Minibinder design against the tRNA(fMet)-specific endonuclease VapC from Methanomicrobia

Target sequence: MKSYKPMVAVDTSAIVKWFKIEENRESALKLRSWTEEGEITLVISAILPSECARGLKKAGWENKEIYEALDLLDRITNLCAIDLIPVDRLVVKSAQALVVEQNLYSADAIHAATAILTGSDFFVSSDAHHTKKSLEEYMENKGVKVLKLSEIERIEEE

Starting binder sequence: QLTQDDKTMGILAILAERLVDKYSKEEAIEIVKKTHKKLKGFSSEELDKYAKENFPDVSEATFRVKALFFGGPSPHSVLRYVELLS

Co-folded model of the target and the binder:
């Protein structure tokens, strides 16, 4: 075990795989296992549960199923080393700059701003929802290493 | 979409939630392991019947979500859940 506990920020694209059988779910489950075992601190934006609900709705889930998933997500968030970060004025202003300078959707900018402002060591997205190169370079200059979900073993190497 | 293993893990997760109110962590873990062994080899239909008979108050929606979240061939995720709930 490393002497330092990494802080790993994630966007919704990685976490929704806790509920869906799709590509790279095994890596998403590994992140959950590390979080449950106290090997990492997971950092999520407060918008993430609402985005999960939208993703499950688009996947055709019934309302009852979506509410059960949200309850379970909330329970895990309270039981594990998960930092749920409010979207306060500082996050909003940082995200606005990212929208303008990096041409991002607002939600993507909020996730990136959250990772930067918390001082997260890593930012993880699904392979299909990868961070564009200009944003990746910006985040790395701020000390946040950007990884695809398929690359999360690199967290152990540092 | 749900495999027999996924259904088994959904059942075990529901069981775990009930056990932690009544038993020590160690006792709950042992009951979950024993139940896992009991359910090995059950068909999908036998698992549905078991869930309905033992947890009649649990909706199909709840069961399906637990099966997806905790699913897989190993009870490790459920056993960790017992640890977390305790």
């Amino acid at each position: 075990m490393k002497s330092y506990k990494p802080m790993v920020a994630v966007d919704t694209s990685a976490i929704v795989k806790w509920f869906k059988i799709e590509e790279n779910r095994e890596s998403a489950l590994k992140l959950r296992s590390w979080t449950e075992e106290g090997e990492i601190t997971l950092v999520i934006s407060a918008i993430l549960p609402s985005e999960c609900a939208r993703g499950l709705k688009k996947a055709g889930w019934e309302n009852k199923e979506i509410y059960e998933a949200l309850d379970l997500l909330d329970r895990i968030t309270n039981l594990c080393a998960i930092d749920l970060i409010p979207v306060d004025r500082l996050v909003v202003k940082s995200a606005q700059a990212l929208v303008v300078e990096q041409n991002l959707y607002s939600a993507d900018a909020i996730h990136a701003a959250t990772a930067i402002l918390t001082g997260s060591d890593f930012f993880v997205s699904s392979d299909a929802h990868h961070t564009k190169k200009s944003l990746e370079e910006y985040m790395e200059n701020k000390g946040v290493k950007v990884l695809k979900l398929s690359e999360i073993e690199r967290i152990e190497e540092e | 979409q749900l495999t027999q293993d996924d259904k088994t893990m959904g059942i075990l997760a529901i069981l775990a939630e009930r056990l932690v109110d009544k038993y020590s962590k160690e006792e709950a873990i042992e009951i979950v392991k024993k139940t896992h062994k009991k359910l090995k080899g059950f068909s999908s239909e036998e698992l549905d019947k078991y869930a309905k008979e033992n947890f009649p108050d649990v909706s199909e929606a709840t069961f399906r979500v637990k099966a997806l979240f905790f699913g897989g061939p190993s009870p490790h995720s459920v056993l960790r859940y017992v640890e977390l709930l305790s």

Every structure and outcome here reflects how a predictive model sees the interface, and none is a laboratory measurement.

Trial 1 changes the binder's Glu17 to Trp, Val65 to Ser and Leu68 to Asn. Computed binding goes down sharply. In the starting design, Glu17 forms a salt bridge with target Arg75, Val65 lies against target Glu65, Glu68 and Ala69, and Leu68 rests on target Ile21 and Trp61. The edits remove a charge and two hydrophobic side chains, and the variant has no reliable placement, so their effects cannot be separated. The starting design remains the working design.

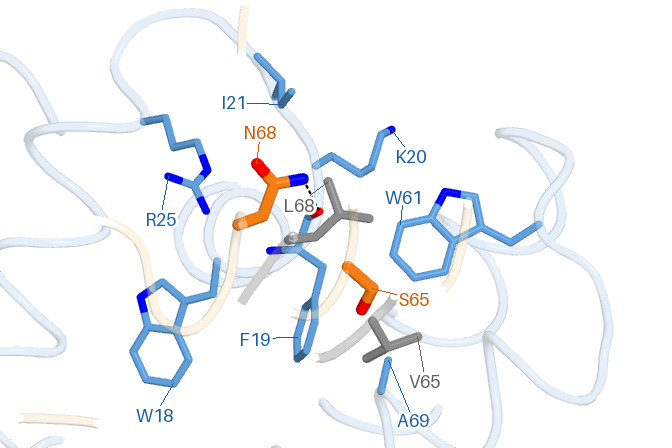
Leu68 to Asn and Val65 to Ser near target Ile21, Trp61 and Ala69, with old side chains gray, new ones orange and target residues blue. Each close-up shows one of several predicted models, with close polar atoms joined by dashes; the description keeps to bonds found in a majority of the models.

Trial 2 changes Gln1 to Phe, Val65 to Tyr and Leu84 to Tyr. Computed binding goes far down, and the model cannot settle on a complex. Gln1 only grazes target Ile21, but Val65 is well packed and Leu84 sits against target Glu36, Leu79 and Cys80. Either site may lack room for a ring.

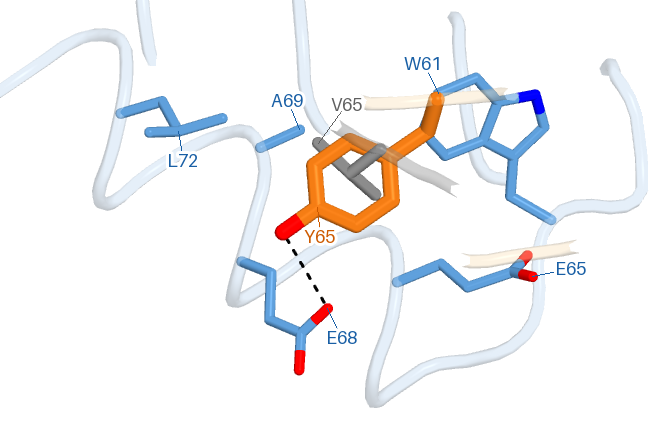
Val65 to Tyr beside target Trp61, Glu65, Glu68, Ala69 and Leu72.

In trial 3, Tyr81 to Phe is the only edit, and computed binding goes down. The tyrosine hydrogen bonds to target Arg75 and packs against both it and Ile76, whereas phenylalanine just brushes Arg75. Binder Lys66 and Phe70 also come off target Leu72. The hydroxyl probably holds the ring in place as well as supplying a bond.

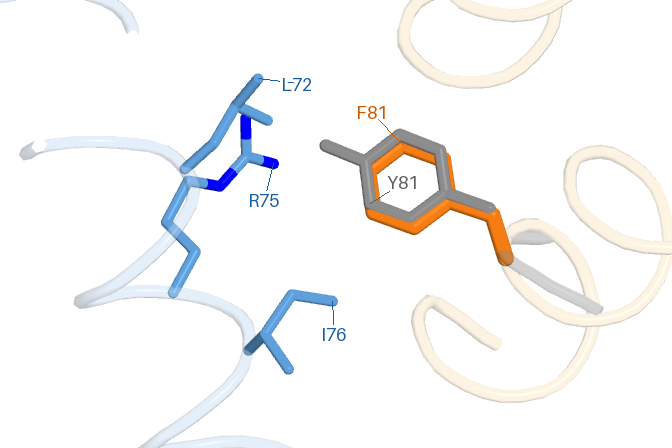
Tyr81 to Phe with target Leu72, Arg75 and Ile76.

Trial 4 combines Glu17 to Met, Arg80 to Val and Tyr81 to Leu. Computed binding goes down. Met17 cannot form the salt bridge to target Arg75, and Leu81 makes no lasting contact. Val80 keeps the arginine's contact with target Glu36 but not with Glu37. Losing both polar links to target Arg75 is a plausible cause, though no edit is isolated.

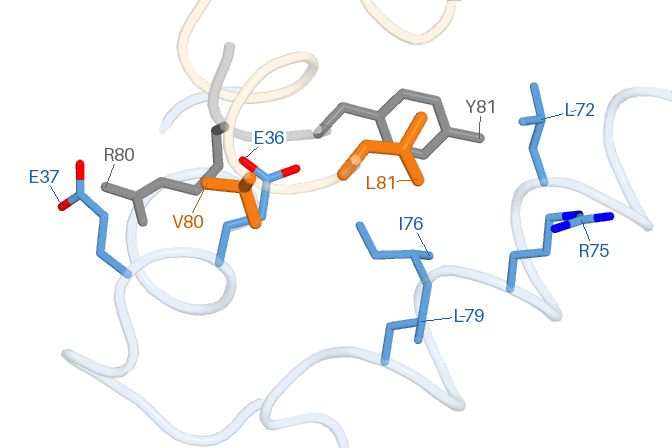
Tyr81 to Leu and Arg80 to Val with target Glu36, Glu37, Arg75 and Ile76.

With Lys66 to Val in trial 5, computed binding goes down. The lysine lies on target Leu72, with its positive charge close to that of target Arg75. Valine removes the likely repulsion but makes only a faint contact with target Glu68. Binder Ala61 also loses target Glu65, and binder Leu84 loses target Cys80, so the cost may be spread across the interface.

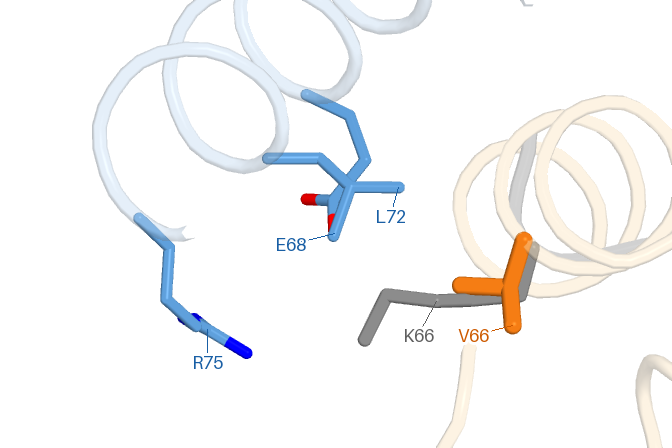
Lys66 to Val near target Glu68, Leu72 and Arg75.

Trial 6 changes Thr62 to Gln, and computed binding goes up. Threonine packs against target Glu68 and hydrogen bonds to it, while glutamine keeps only the packing. Elsewhere, binder Arg80 gains a salt bridge with target Glu37, and binder Lys66 leaves target Leu72. The local contacts do not explain the gain, although a small adjustment in how the binder sits might. This variant becomes the working design.

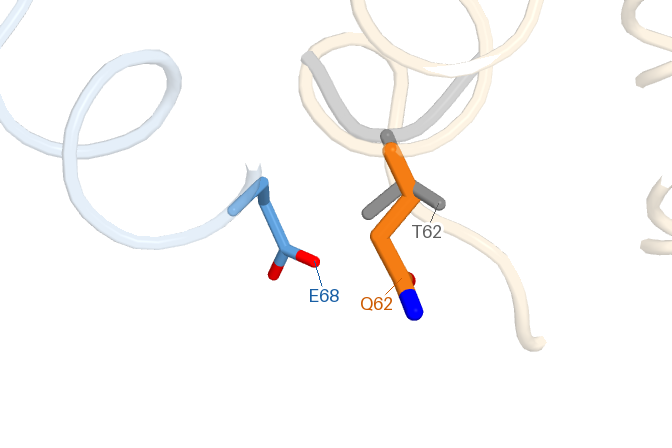
Thr62 to Gln beside target Glu68.

Trial 7 makes the single edit Glu17 to Met. Computed binding goes down steeply. The salt bridge to target Arg75 gives way to glancing contacts with that residue and Leu72, and binder Ser77 loses its hydrogen bond to target Arg32. New contacts from binder Lys66 to target Glu68 and from binder His76 to target Glu37 do not compensate. The charge pair at target Arg75 appears to be an important anchor.

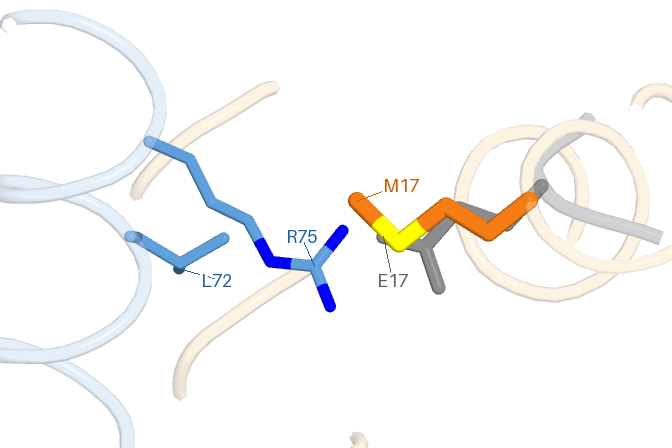
Glu17 to Met with target Leu72 and Arg75.

Trial 8 brings Arg64 to Gln, Phe69 to Tyr and Leu84 to Ala, and computed binding goes down by a wide margin. Tyr69 keeps the phenylalanine's contacts with target Trp18, Phe19, Arg32, Leu72 and Ile76. Gln64 gives up a salt bridge with target Glu65, and Ala84 no longer reaches target Glu36 or Cys80. Those losses may matter, but so may an added hydroxyl in a largely hydrophobic pocket.

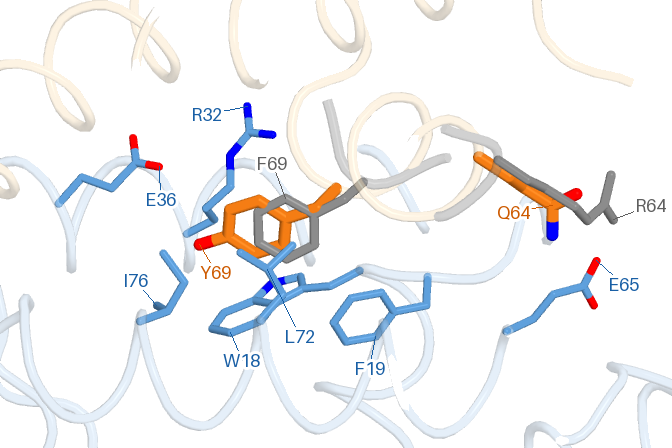
Phe69 to Tyr and Arg64 to Gln with target Trp18, Phe19, Arg32, Glu65, Leu72 and Ile76.

Trial 9 changes Leu68 to Phe, Leu84 to Met and Leu85 to Ala. Computed binding goes down heavily, leaving no trustworthy structure to inspect. In the working design, Leu68 meets target Ile21 and Trp61, Leu84 meets target Glu36 and Cys80, and Leu85 skims target Leu79. All the replacements are nonpolar, which suggests that shape matters at one or more of these positions.

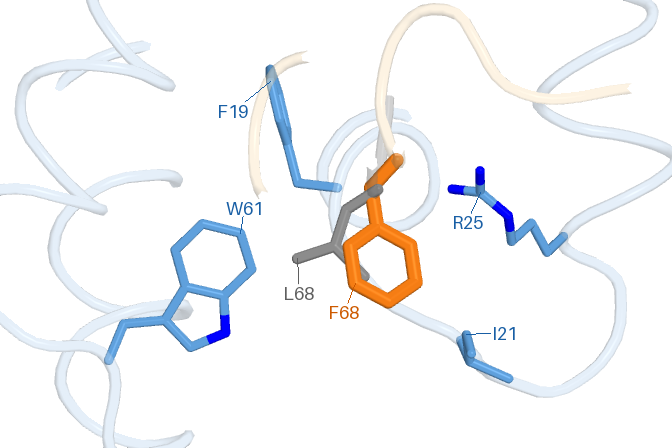
Leu68 to Phe near target Phe19, Ile21, Arg25 and Trp61.

In trial 10 the edits are Phe69 to Gly, Leu84 to Ala and Leu85 to Gln. Computed binding goes far down, and the binder's position becomes uncertain. Glycine removes the ring from the pocket lined by target Trp18, Phe19, Leu72 and Ile76, and it tends to destabilize helices. The other edits strip hydrophobic surface from beside target Leu79 and Cys80, so the loss may be shared.

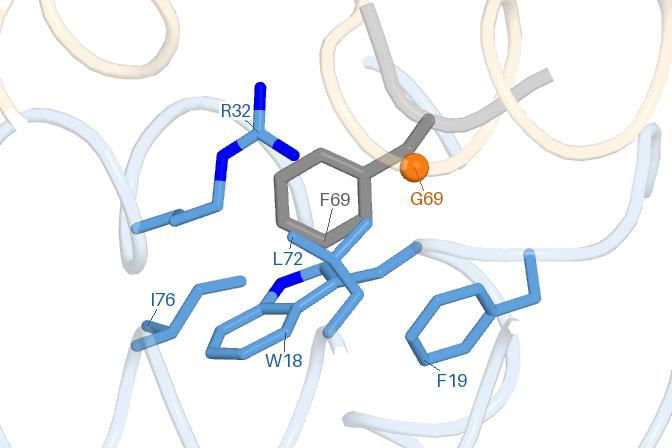
Phe69 to Gly with target Trp18, Phe19, Arg32, Leu72 and Ile76.

Trial 11 changes Ala61 to Asp, Pro73 to Ile and Tyr81 to Ile. Computed binding goes down a long way, and the binder shifts on the target. Where alanine packs on target Lys64 and Glu65, aspartate brings a negative charge close to target Glu62 and Glu65. Ile73, in a loop, adds only light contacts, and Ile81 loses the tyrosine's hold on target Arg75 and Ile76. The salt bridges from binder Glu17 and Arg64 also break. Repulsion and the missing tyrosine could both drive the shift.

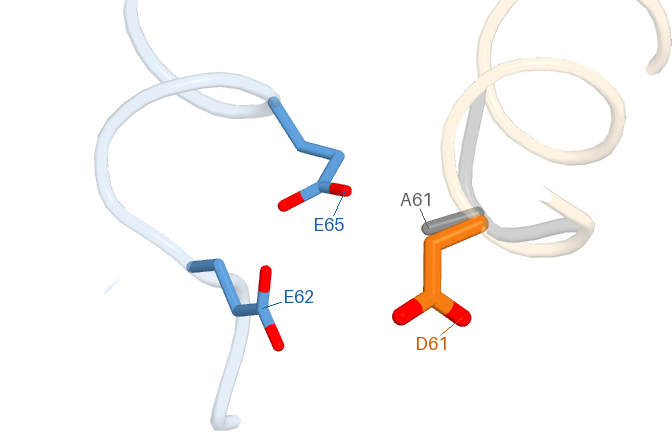
Ala61 to Asp near target Glu62 and Glu65, with the old binder overlaid on the new pose.

Trial 12 combines Lys66 to Glu, Leu68 to Arg and Arg80 to Lys. Computed binding goes up. Glu66 replaces a positive charge near target Arg75 with a negative one, though it makes only light contact. Arg68 gives up target Ile21, keeps the packing on target Trp61 and the backbone hydrogen bond with target Arg25, and adds a salt bridge to target Glu65. Lys80 stays paired with target Glu37 but loses the salt bridge to Glu36. Binder Arg64 gains a salt bridge with target Glu62, and binder Leu85 settles onto target Leu79. Better charge matching is a reasonable explanation, but no edit can be credited alone. All three enter the working design.

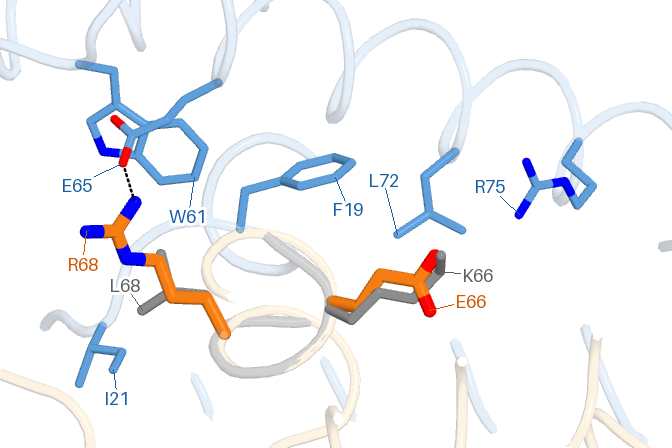
Leu68 to Arg and Lys66 to Glu with target Ile21, Trp61, Glu65, Leu72 and Arg75.

Trial 13 changes Glu17 to Asp, Gln62 to Ser and Phe69 to Leu. Computed binding goes down sharply, with no dependable arrangement of the two chains. Each side chain keeps its broad character but shrinks. Aspartate may fall short of target Arg75, serine offers less surface to target Glu68, and leucine may underfill the pocket at target Trp18 and Phe19.

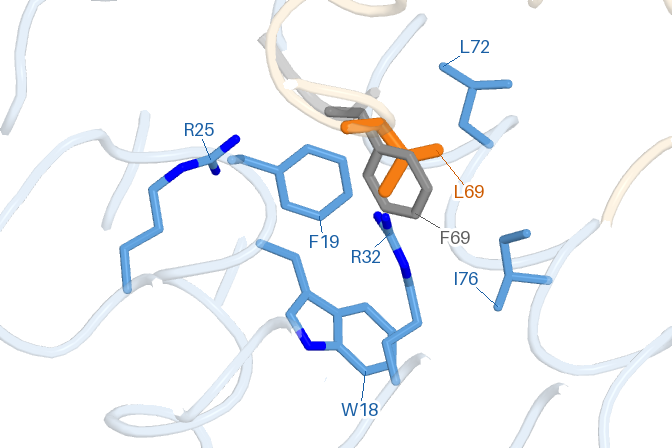
Phe69 to Leu among target Trp18, Phe19, Arg32, Leu72 and Ile76.

After Arg64 to Asn in trial 14, computed binding stays about level. Arginine forms salt bridges with target Glu62 and Glu65, while asparagine makes only slight contact with Glu65. These bridges seem dispensable here, perhaps because binder Arg68 also pairs with target Glu65. The working design keeps Arg64.

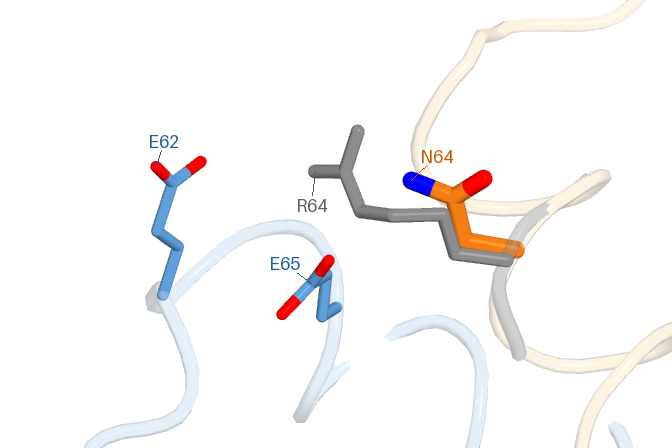
Arg64 to Asn beside target Glu62 and Glu65.

Trial 15 changes Phe69 to Ala, Tyr81 to Met and Leu84 to Val. Computed binding goes far down, and no convincing complex is predicted. The edits remove the ring from the target's hydrophobic pocket, the hydroxyl that bonds to target Arg75, and some of the bulk against target Leu79 and Cys80. Any of these could contribute.

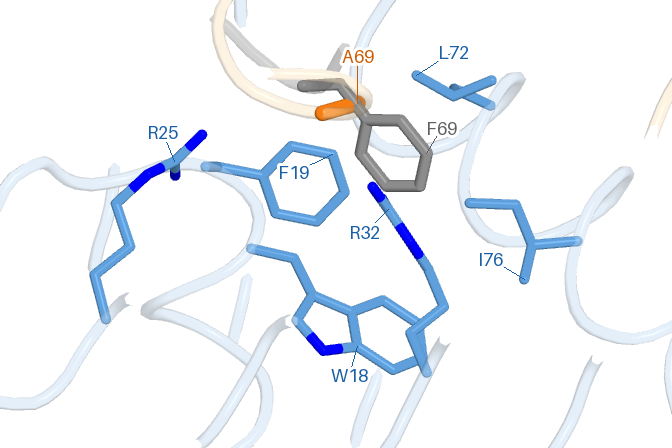
Phe69 to Ala among target Trp18, Phe19, Arg32, Leu72 and Ile76.

The best design overall comes from trial 12 and carries Thr62 to Gln, Lys66 to Glu, Leu68 to Arg and Arg80 to Lys. Its computed binding is far above that of the starting design, and its interface is predicted with confidence.

Final binder sequence: QLTQDDKTMGILAILAERLVDKYSKEEAIEIVKKTHKKLKGFSSEELDKYAKENFPDVSEAQFRVEARFFGGPSPHSVLKYVELLS

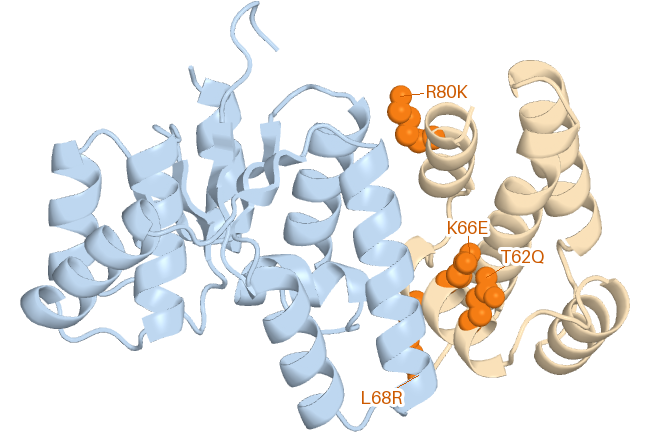
The final complex, with the target pale blue, the binder pale orange and side chains that differ from the start as orange spheres.

The predictions favor a binder that holds target Arg75 with both a glutamate at position 17 and a tyrosine at 81, each supported by a single edit. They also favor Phe69 in the pocket formed by target Trp18, Phe19, Arg32, Leu72 and Ile76, with compact Val65 nearby and Leu84 against target Leu79 and Cys80, although these positions are only ever changed alongside others.

Around this core, the favored binder has glutamine at 62 and charges that complement the target: Glu66 near target Arg75, Arg68 against target Trp61 and Glu65, and Lys80 at target Glu37, a trio supported only as a set. Position 64 tolerates asparagine in place of arginine. The predictions argue against losing either polar link to target Arg75 and against valine at 66. More tentatively, they discourage shrinking Phe69 or Leu84, replacing Val65 with a polar or bulky residue, and placing an acid at 61 beside target Glu62 and Glu65.